# Mutating a minibinder against a Burkholderia phage tail assembly chaperone

The target is a phage tail assembly chaperone from Burkholderia, or possibly one domain of it: MNRFEWTHDLMVRTLETMYPGKKHGPDFIVGVPVGQTGKQAGNPLIMQWKGADPEPKYADVYGAFKAQERSIREADARSLRDDILRNTDQFAHAPPDAPDAVRAKAEAWIAYREALRTLPEQPGFPFDIDWPLSPA

The starting design is a 64-residue minibinder: SSIEFVYPIVFDEDGKELETEIENKEDDTRFRMVIQKDGDKYIVRVYVFNAEKNEFELVKEQEF

Computed backbone of the complex, before any changes:
Amino acid sequence: MNRFEWTHDLMVRTLETMYPGKKHGPDFIVGVPVGQTGKQAGNPLIMQWKGADPEPKYADVYGAFKAQERSIREADARSLRDDILRNTDQFAHAPPDAPDAVRAKAEAWIAYREALRTLPEQPGFPFDIDWPLSPA
Amino acid sequence: SSIEFVYPIVFDEDGKELETEIENKEDDTRFRMVIQKDGDKYIVRVYVFNAEKNEFELVKEQEF
């Protein structure tokens, strides 16, 4: 049973659309309840709000998210996908004369990264995303 | 996007009240967060340290 409807990052992205030019950290802080294993356990909330603009109500931020939900979920998913691709680029290589096990692992990383590149082609994207399993 | 850090508020599934303290890395604002079980719900309370009074002040409550 989920105790939340959206994530820390979705709320941050929503706030950025409501207030162009505001940044998470300098202008506001979003927090999210997590369990002792690090899994999300509750809805995000604004922990700190700076500057002259009045702090938006939670319901207004969530409403803005729902009104833009596809766009915001897509940006979030693409950003995460891009981060994973950047952080795994070094694994997708092996010399042609490497041992068979080393070459097979590099091929598994290449396939994983290709599945990541084609995420937006999934029928459920960006609401239902089947994230590929990493070879690690 | 400006998402550099996720700010966790640690939650105990058995309902034990937990306190988490975090600082905003941009201005060193001190937060103290307490999650309390209230029946089948949980309430998160966020406090901010007021250096002039030398005390934490409640600034936010939210159920989940």

The site centres on the target strand from Ile29 to Val34. The binder's first strand pairs with it through backbone hydrogen bonds, while other binder strands cover the target's Leu45, Met47 and Gln48. Nearby, a binder loop meets target Gly25, Pro26 and Lys50.

All structures and binding effects here are predictions, and none has been measured. Each design is compared with its parent, the best design so far, and mutations always refer to the binder.

## p.Ile9Leu

The mutation p.Ile9Leu is a predicted loss for binding. In the parent's first strand, Ile9 touches target Gly31, Val32 and Met47 and pairs with the backbone of Val32 and Val34. With leucine, the binder cannot be placed reliably. Isoleucine's β-branched shape may suit this strand better, and the parent keeps it.

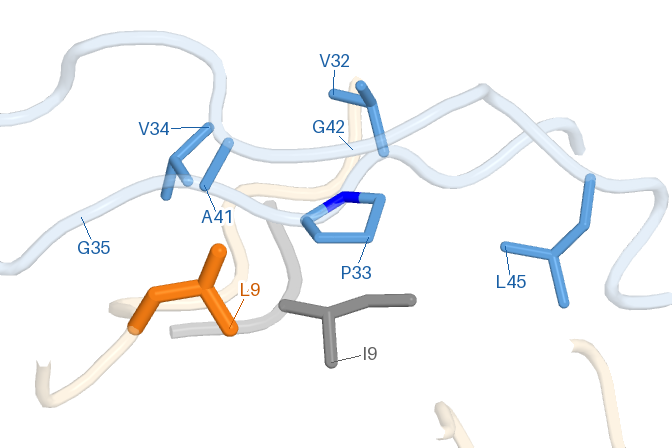
p.Ile9Leu overlaid on the parent's pose near target Val32, Pro33 and Val34, with the old side chain gray, the new one orange and target residues blue. Here and below, any dashes link polar atoms that lie close in one sampled model; only those that persist from model to model count as bonds in the text.

## p.Pro8Lys/p.Val10Pro/p.Glu26Tyr

In this binder, p.Pro8Lys/p.Val10Pro/p.Glu26Tyr boosts predicted binding. Lys8 keeps the first strand's contact with target Val34, while loop residue Pro10 gives up valine's contact with target Gln36, which now hydrogen-bonds to binder Asp12. Tyr26 lies against target Gly25 and Pro26, as glutamate did, and its ring may cover them better. No mutation can be credited separately, and all three enter the new parent.

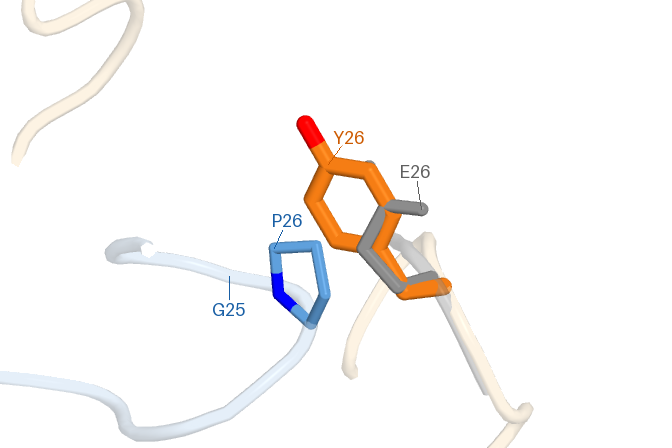
p.Glu26Tyr beside target Gly25 and Pro26.

## p.Gln62Arg/p.Phe64Glu

I'd call p.Gln62Arg/p.Phe64Glu a predicted loser for binding the target. In the binder's fifth strand, Arg62 keeps glutamine's contacts and adds a hydrogen bond to the backbone of target Asn43. Glu64, however, only grazes Asn43, whereas phenylalanine rested on target Pro33, Ala41 and Gly42. Losing that nonpolar cover is a plausible cost, though the two effects are not separated. Neither mutation is kept.

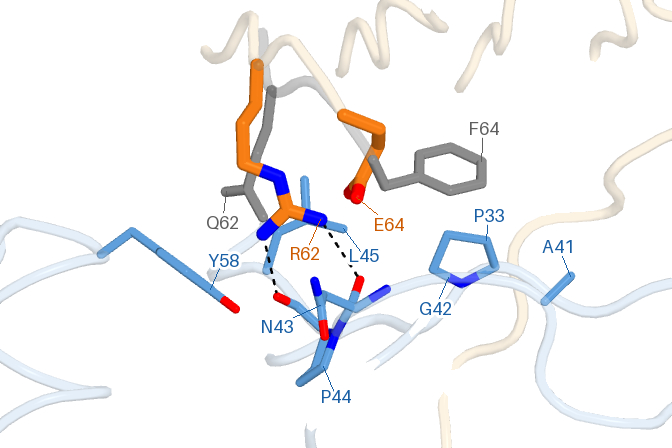
p.Gln62Arg/p.Phe64Glu with target Pro33, Ala41 to Leu45, and Tyr58.

## p.Glu4Thr

The mutation p.Glu4Thr is predicted to be binding-neutral. Neither side chain makes a stable contact with the target from this loop position, which probably explains the indifference. Glu4 stays.

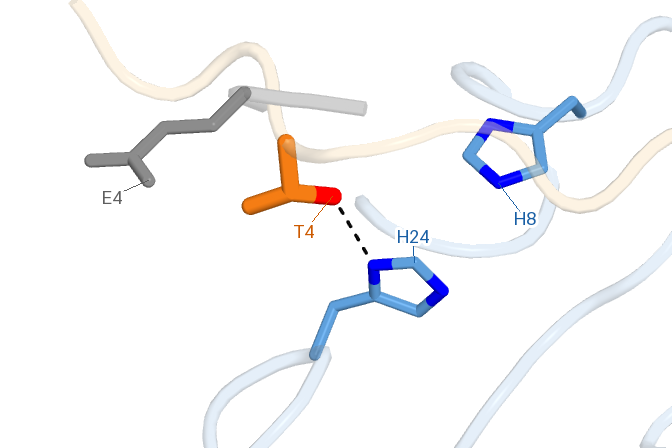
p.Glu4Thr with target His8 and His24.

## p.Val46Ile

In this binder, p.Val46Ile is expected to boost binding. Val46, in the fourth strand, touches target Met47, and isoleucine reaches both Met47 and Leu45. The extra carbon seems to extend the hydrophobic contact while preserving the β-branching that strands favor. Ile46 is carried forward.

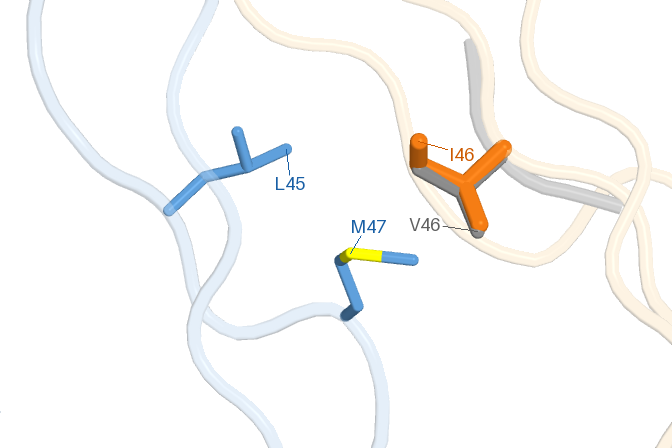
p.Val46Ile beside target Leu45 and Met47.

## p.Pro10Ser/p.Tyr26Glu

I'd call p.Pro10Ser/p.Tyr26Glu a heavy loser for predicted binding. In the parent's loops, Pro10 brushes target Val34 and Tyr26 covers target Gly25 and Pro26. The mutant has no dependable pose to compare. Serine may loosen its loop while glutamate removes an aromatic surface, but the starting design docks with Glu26, so that residue is not forbidden in itself. The parent stands.

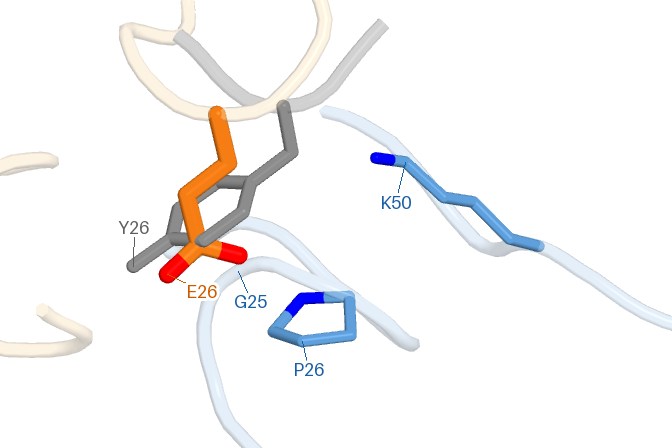
p.Tyr26Glu with target Gly25, Pro26 and Lys50.

## p.Phe5Tyr/p.Phe11Pro

The pair p.Phe5Tyr/p.Phe11Pro is a large predicted gain for binding. The pose shifts, with the binder's first strand sliding along the target by two residues. Phe5 only skimmed target His8 and His24, but Tyr5 lies against His24 and Ile29, and its backbone hydrogen-bonds to target His8 and Val32. Binder Tyr7 takes over Ile9's pairing with target Val32 and Val34, and binder Ile9 takes Phe11's place at target Val34, Gly35 and Ala41.

Pro11 is left grazing target Gln36. Proline lacks a backbone NH, so it may discourage the old pairing while tyrosine favors the new one, although neither is tested alone. Both pass into the new parent.

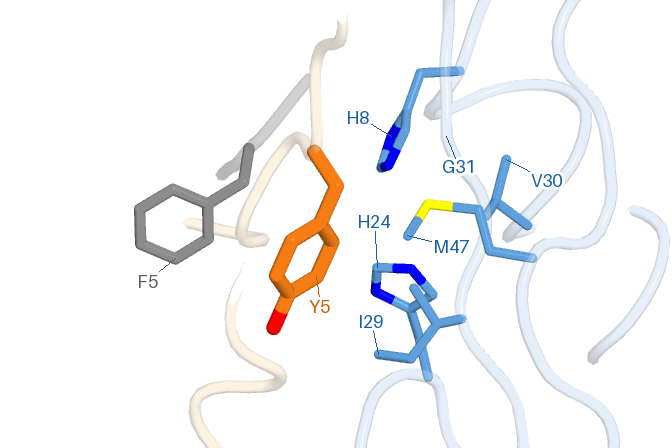
p.Phe5Tyr near target His8, His24 and Ile29, with the old binder overlaid on the new pose.

## p.Glu4Tyr/p.Tyr26His

In this binder, p.Glu4Tyr/p.Tyr26His reduces computed binding. Both loop positions keep their partners: residue 4 touches target His8 and Val32, and residue 26 touches target Gly25 and Pro26. The contacts do not explain the loss, and the pair is dropped.

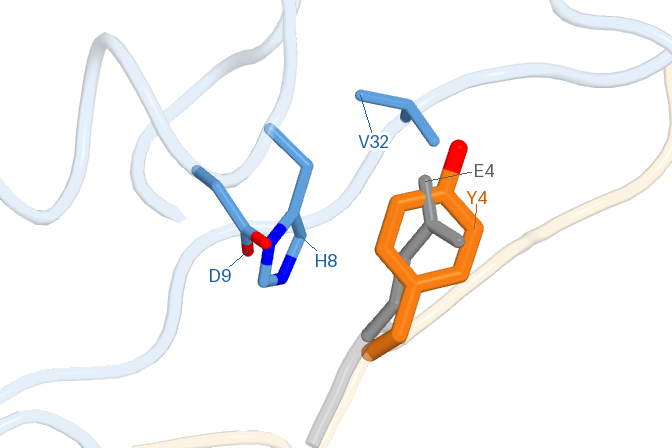
p.Glu4Tyr with target His8, Asp9 and Val32.

## p.Val6Arg

I'd call p.Val6Arg neutral for predicted binding. Arginine preserves this first-strand position's contact with target Val34, presumably through its aliphatic stem. Elsewhere, the backbone of binder Ile3 gains a hydrogen bond to target His8, while binder Glu4 comes close to the like-charged target Asp9. These effects may offset each other. Val6 stays.

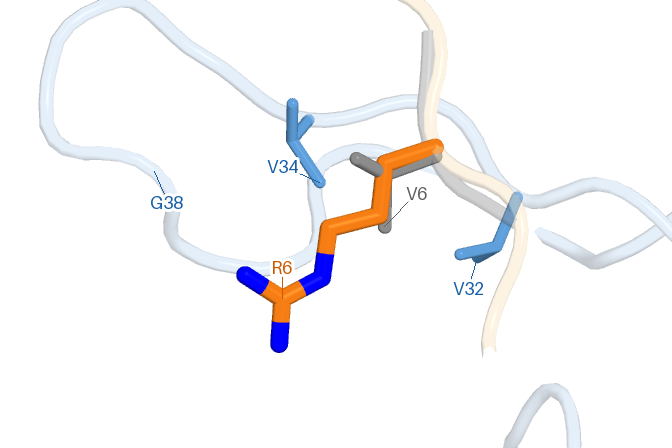
p.Val6Arg with target Val32, Val34 and Gly38.

## p.Val6Arg/p.Tyr7Phe

The pair p.Val6Arg/p.Tyr7Phe is binding-neutral as modelled. Arg6 again touches target Val34. Phe7 retains tyrosine's backbone pairing and its contacts with target Gly31, Val32, Pro33 and Leu45, although some packing elsewhere lapses. Since Arg6 alone is also neutral, the Tyr7 hydroxyl appears dispensable. The parent is unchanged.

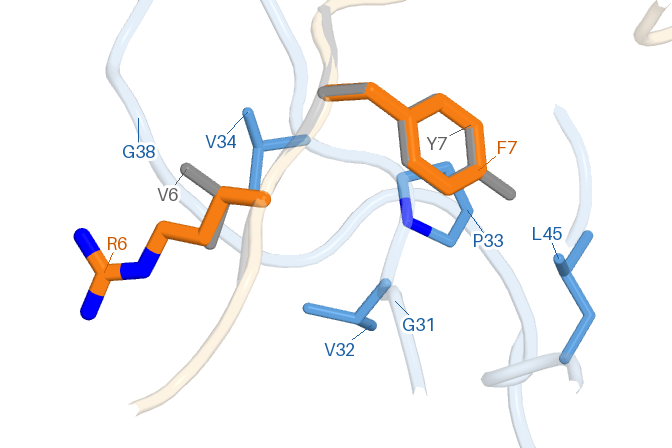
p.Val6Arg/p.Tyr7Phe with target Gly31 to Val34 and Leu45.

## p.Tyr5Glu

In this binder, p.Tyr5Glu sharply reduces predicted binding. Glu5 still pairs with target Val32 and touches Ile29, and it also reaches Met47, but the contacts with target His8 and His24 disappear. Binder Ile9 and Ile22 also lose touch with target Ala41 and Met47, respectively. A carboxylate is probably a poor substitute for a ring on this partly nonpolar surface, where it would have to shed water. Tyr5 stays.

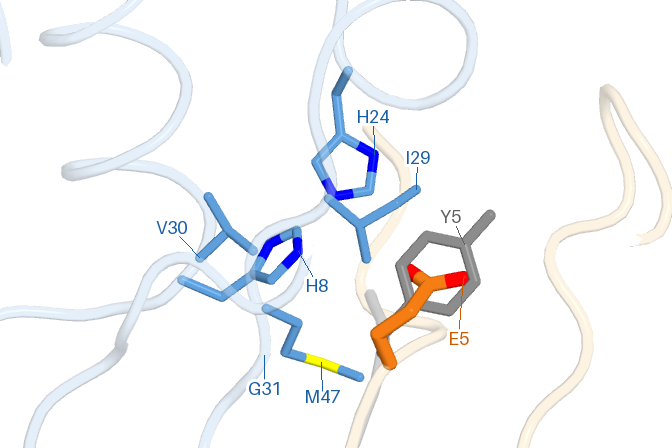
p.Tyr5Glu among target His8, His24, Ile29 and Met47.

## p.Tyr5Pro/p.Met33Phe

I'd call p.Tyr5Pro/p.Met33Phe a predicted loser by a wide margin. Pro5 touches target His24, Ile29 and Met47 and keeps a backbone bond to Val32, but loses the one to His8. Phe33, in the third strand, meets target Met47 as methionine did, while binder Ile9, Ile22 and Val44 lose contacts. Proline may distort the first strand, or the rigid phenylalanine may crowd its neighbours. Neither is kept.

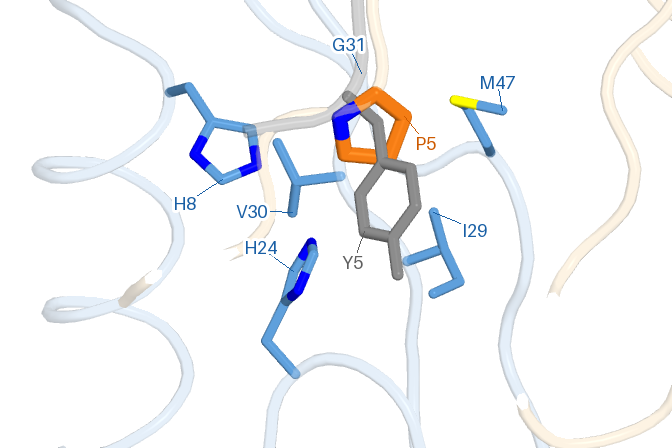
p.Tyr5Pro among target His8, His24, Ile29 and Met47.

## p.Tyr7Asn/p.Phe64Tyr

The pair p.Tyr7Asn/p.Phe64Tyr is a large loss for modelled binding. Tyr7 sat at the centre of the strand pairing, whereas Asn7 merely brushes target Arg3 in a different pose. Binder residue 64 trades target Pro33 for a glancing contact with Leu45. Given that phenylalanine is tolerated at position 7, losing that ring is a likely cause, but Tyr64 may contribute. The parent stands.

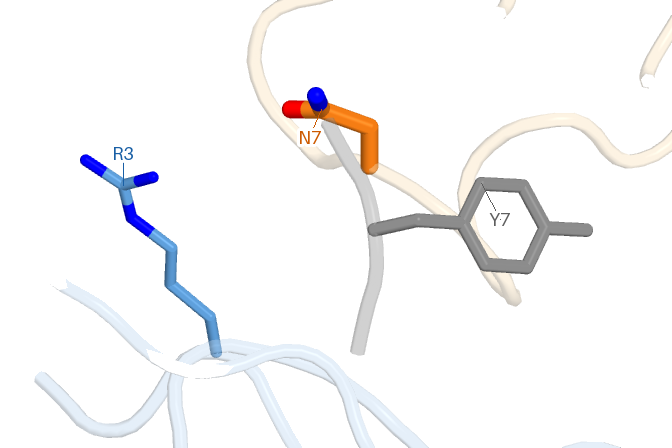
p.Tyr7Asn near target Arg3, with the old binder overlaid on the new pose.

## p.Asn24Val

In this binder, p.Asn24Val is predicted to reduce binding. From the second strand, Asn24 hydrogen-bonds to target Gln48 and the backbone of Gly25 while touching Ile29. Valine keeps only the Ile29 contact, as its side chain cannot form hydrogen bonds. Binder Phe31 gains contact with target Ile29, and binder Val44 loses target Leu45. The amide's polar bonds seem worth having, and Asn24 stays.

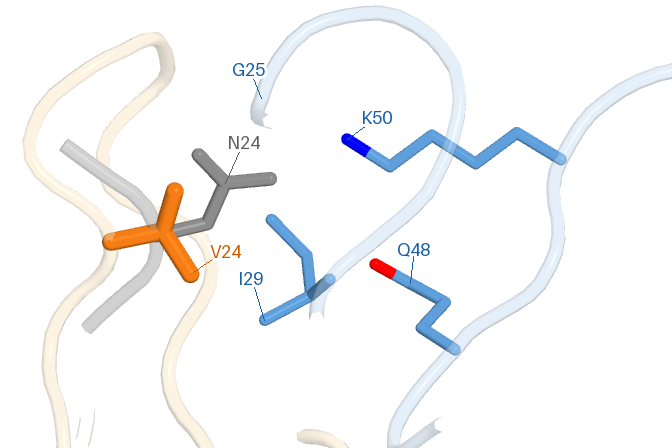
p.Asn24Val with target Gly25, Ile29 and Gln48.

## p.Glu4Val

I'd call p.Glu4Val neutral for computed binding. Valine keeps this loop position's contact with target His8 and gives up Val32, suggesting that neither the Val32 contact nor the charge is essential. The parent retains Glu4.

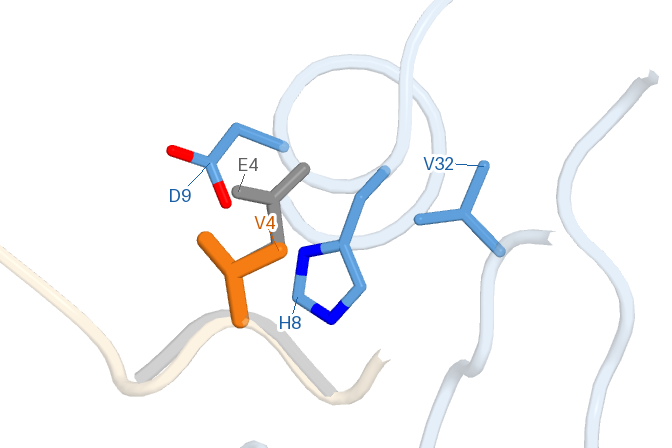
p.Glu4Val with target His8, Asp9 and Val32.

## p.Ser1Asn/p.Phe64Leu

The pair p.Ser1Asn/p.Phe64Leu is expected to be binding-neutral. Ser1 hardly reached target Asp83, whereas Asn1 hydrogen-bonds to target Arg13, Ser79 and Asp83 and touches Leu80. At the binder's other end, Leu64 loses target Pro33 and only skims Leu45. The changes may cancel, or contacts at mobile chain ends may be worth little. Neither is adopted.

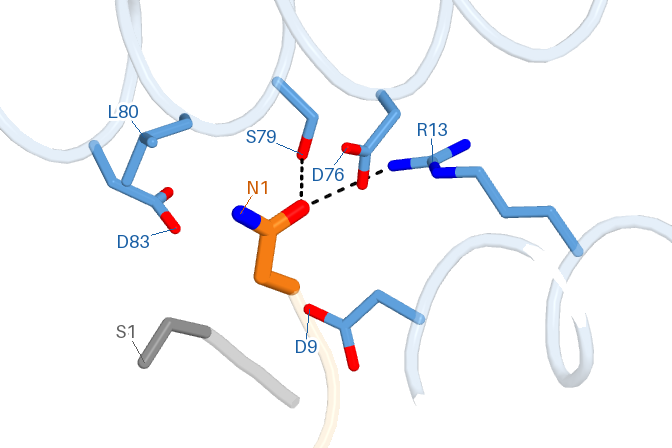
p.Ser1Asn with target Arg13, Ser79, Leu80 and Asp83.

## p.Thr29Ser

In this binder, p.Thr29Ser greatly reduces predicted binding. Thr29, in the third strand, scarcely touches target Gln48, yet serine hydrogen-bonds to it, and binder Tyr5 gains contact with target Met47. These contacts do not account for the loss. Threonine's β-branching may support the binder's own strand, and it stays.

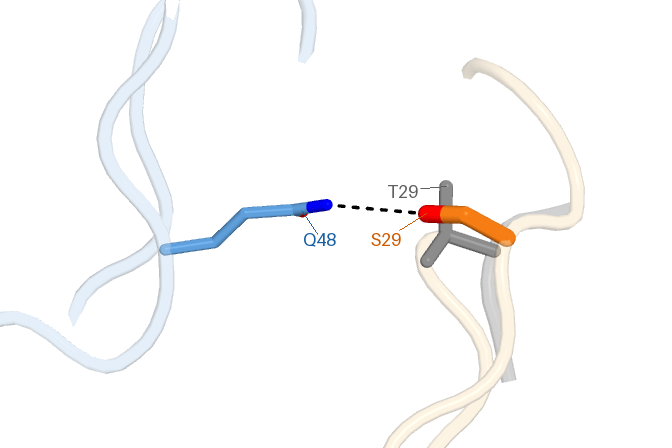
p.Thr29Ser beside target Gln48.

## p.Glu4Asp/p.Ile9Glu

I'd call p.Glu4Asp/p.Ile9Glu a major loser for predicted binding. Ile9 paired with target Val34 and rested on Gly35 and Ala41, but Glu9 finds no lasting partner. The binder adopts a different pose, in which Asp4 forms a salt bridge with target Arg3 in place of glutamate's contacts with His8 and Val32. Position 4 tolerates some other residues, so the charge at position 9 is the likelier cause, though it is not isolated. Both mutations are dropped.

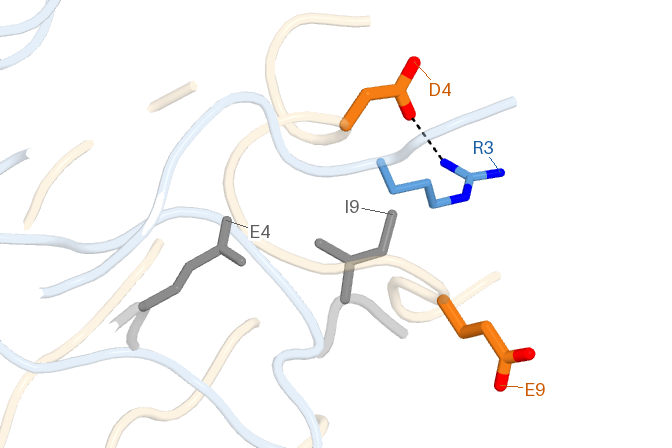
p.Glu4Asp/p.Ile9Glu with target Arg3, the old binder overlaid on the new pose.

## The resulting design

The best design overall carries p.Phe5Tyr/p.Pro8Lys/p.Val10Pro/p.Phe11Pro/p.Glu26Tyr/p.Val46Ile. Its interface is modelled with confidence, and it is predicted to bind far better than the starting design.

Its sequence is: SSIEYVYKIPPDEDGKELETEIENKYDDTRFRMVIQKDGDKYIVRIYVFNAEKNEFELVKEQEF

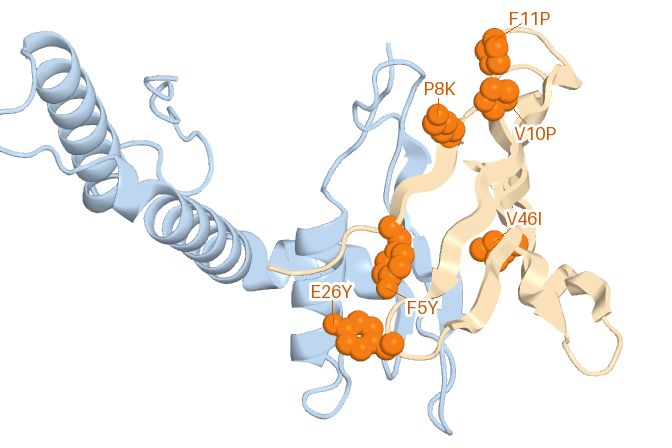
The whole final complex, with the target pale blue, the binder pale orange and side chains that differ from the start as orange spheres.

## What this target wants from a binder

The predictions favor a binder strand that pairs with target Val32 and Val34 and presents large, uncharged side chains at alternating positions. Binder Tyr5 meets target His24 and Ile29, tyrosine or phenylalanine at position 7 covers target Gly31 to Pro33 and Leu45, and binder Ile9 meets target Gly35 and Ala41. Proline at binder position 11 may help set this alignment.

Beside that strand, they favor a hydrophobic face over target Leu45 and Met47, built from binder Ile22, Phe31, Met33, Val44 and Ile46, with isoleucine preferred to valine at 46. Around it, binder Asn24 supplies hydrogen bonds and Tyr26 covers target Gly25 and Pro26. Binder Asp27 and Lys60 form salt bridges with target Lys50 and Glu55, though no mutation tests them.

The predictions argue against glutamate at binder position 5, valine at 24 and serine at 29. Less directly, since the evidence comes from paired mutations, they also disfavor proline at 5, a small polar residue at 7 and a negative charge at 9. Positions 4 and 6 accept some substitutions without a predicted gain, and an added hydrogen bond is no guarantee of better predicted binding.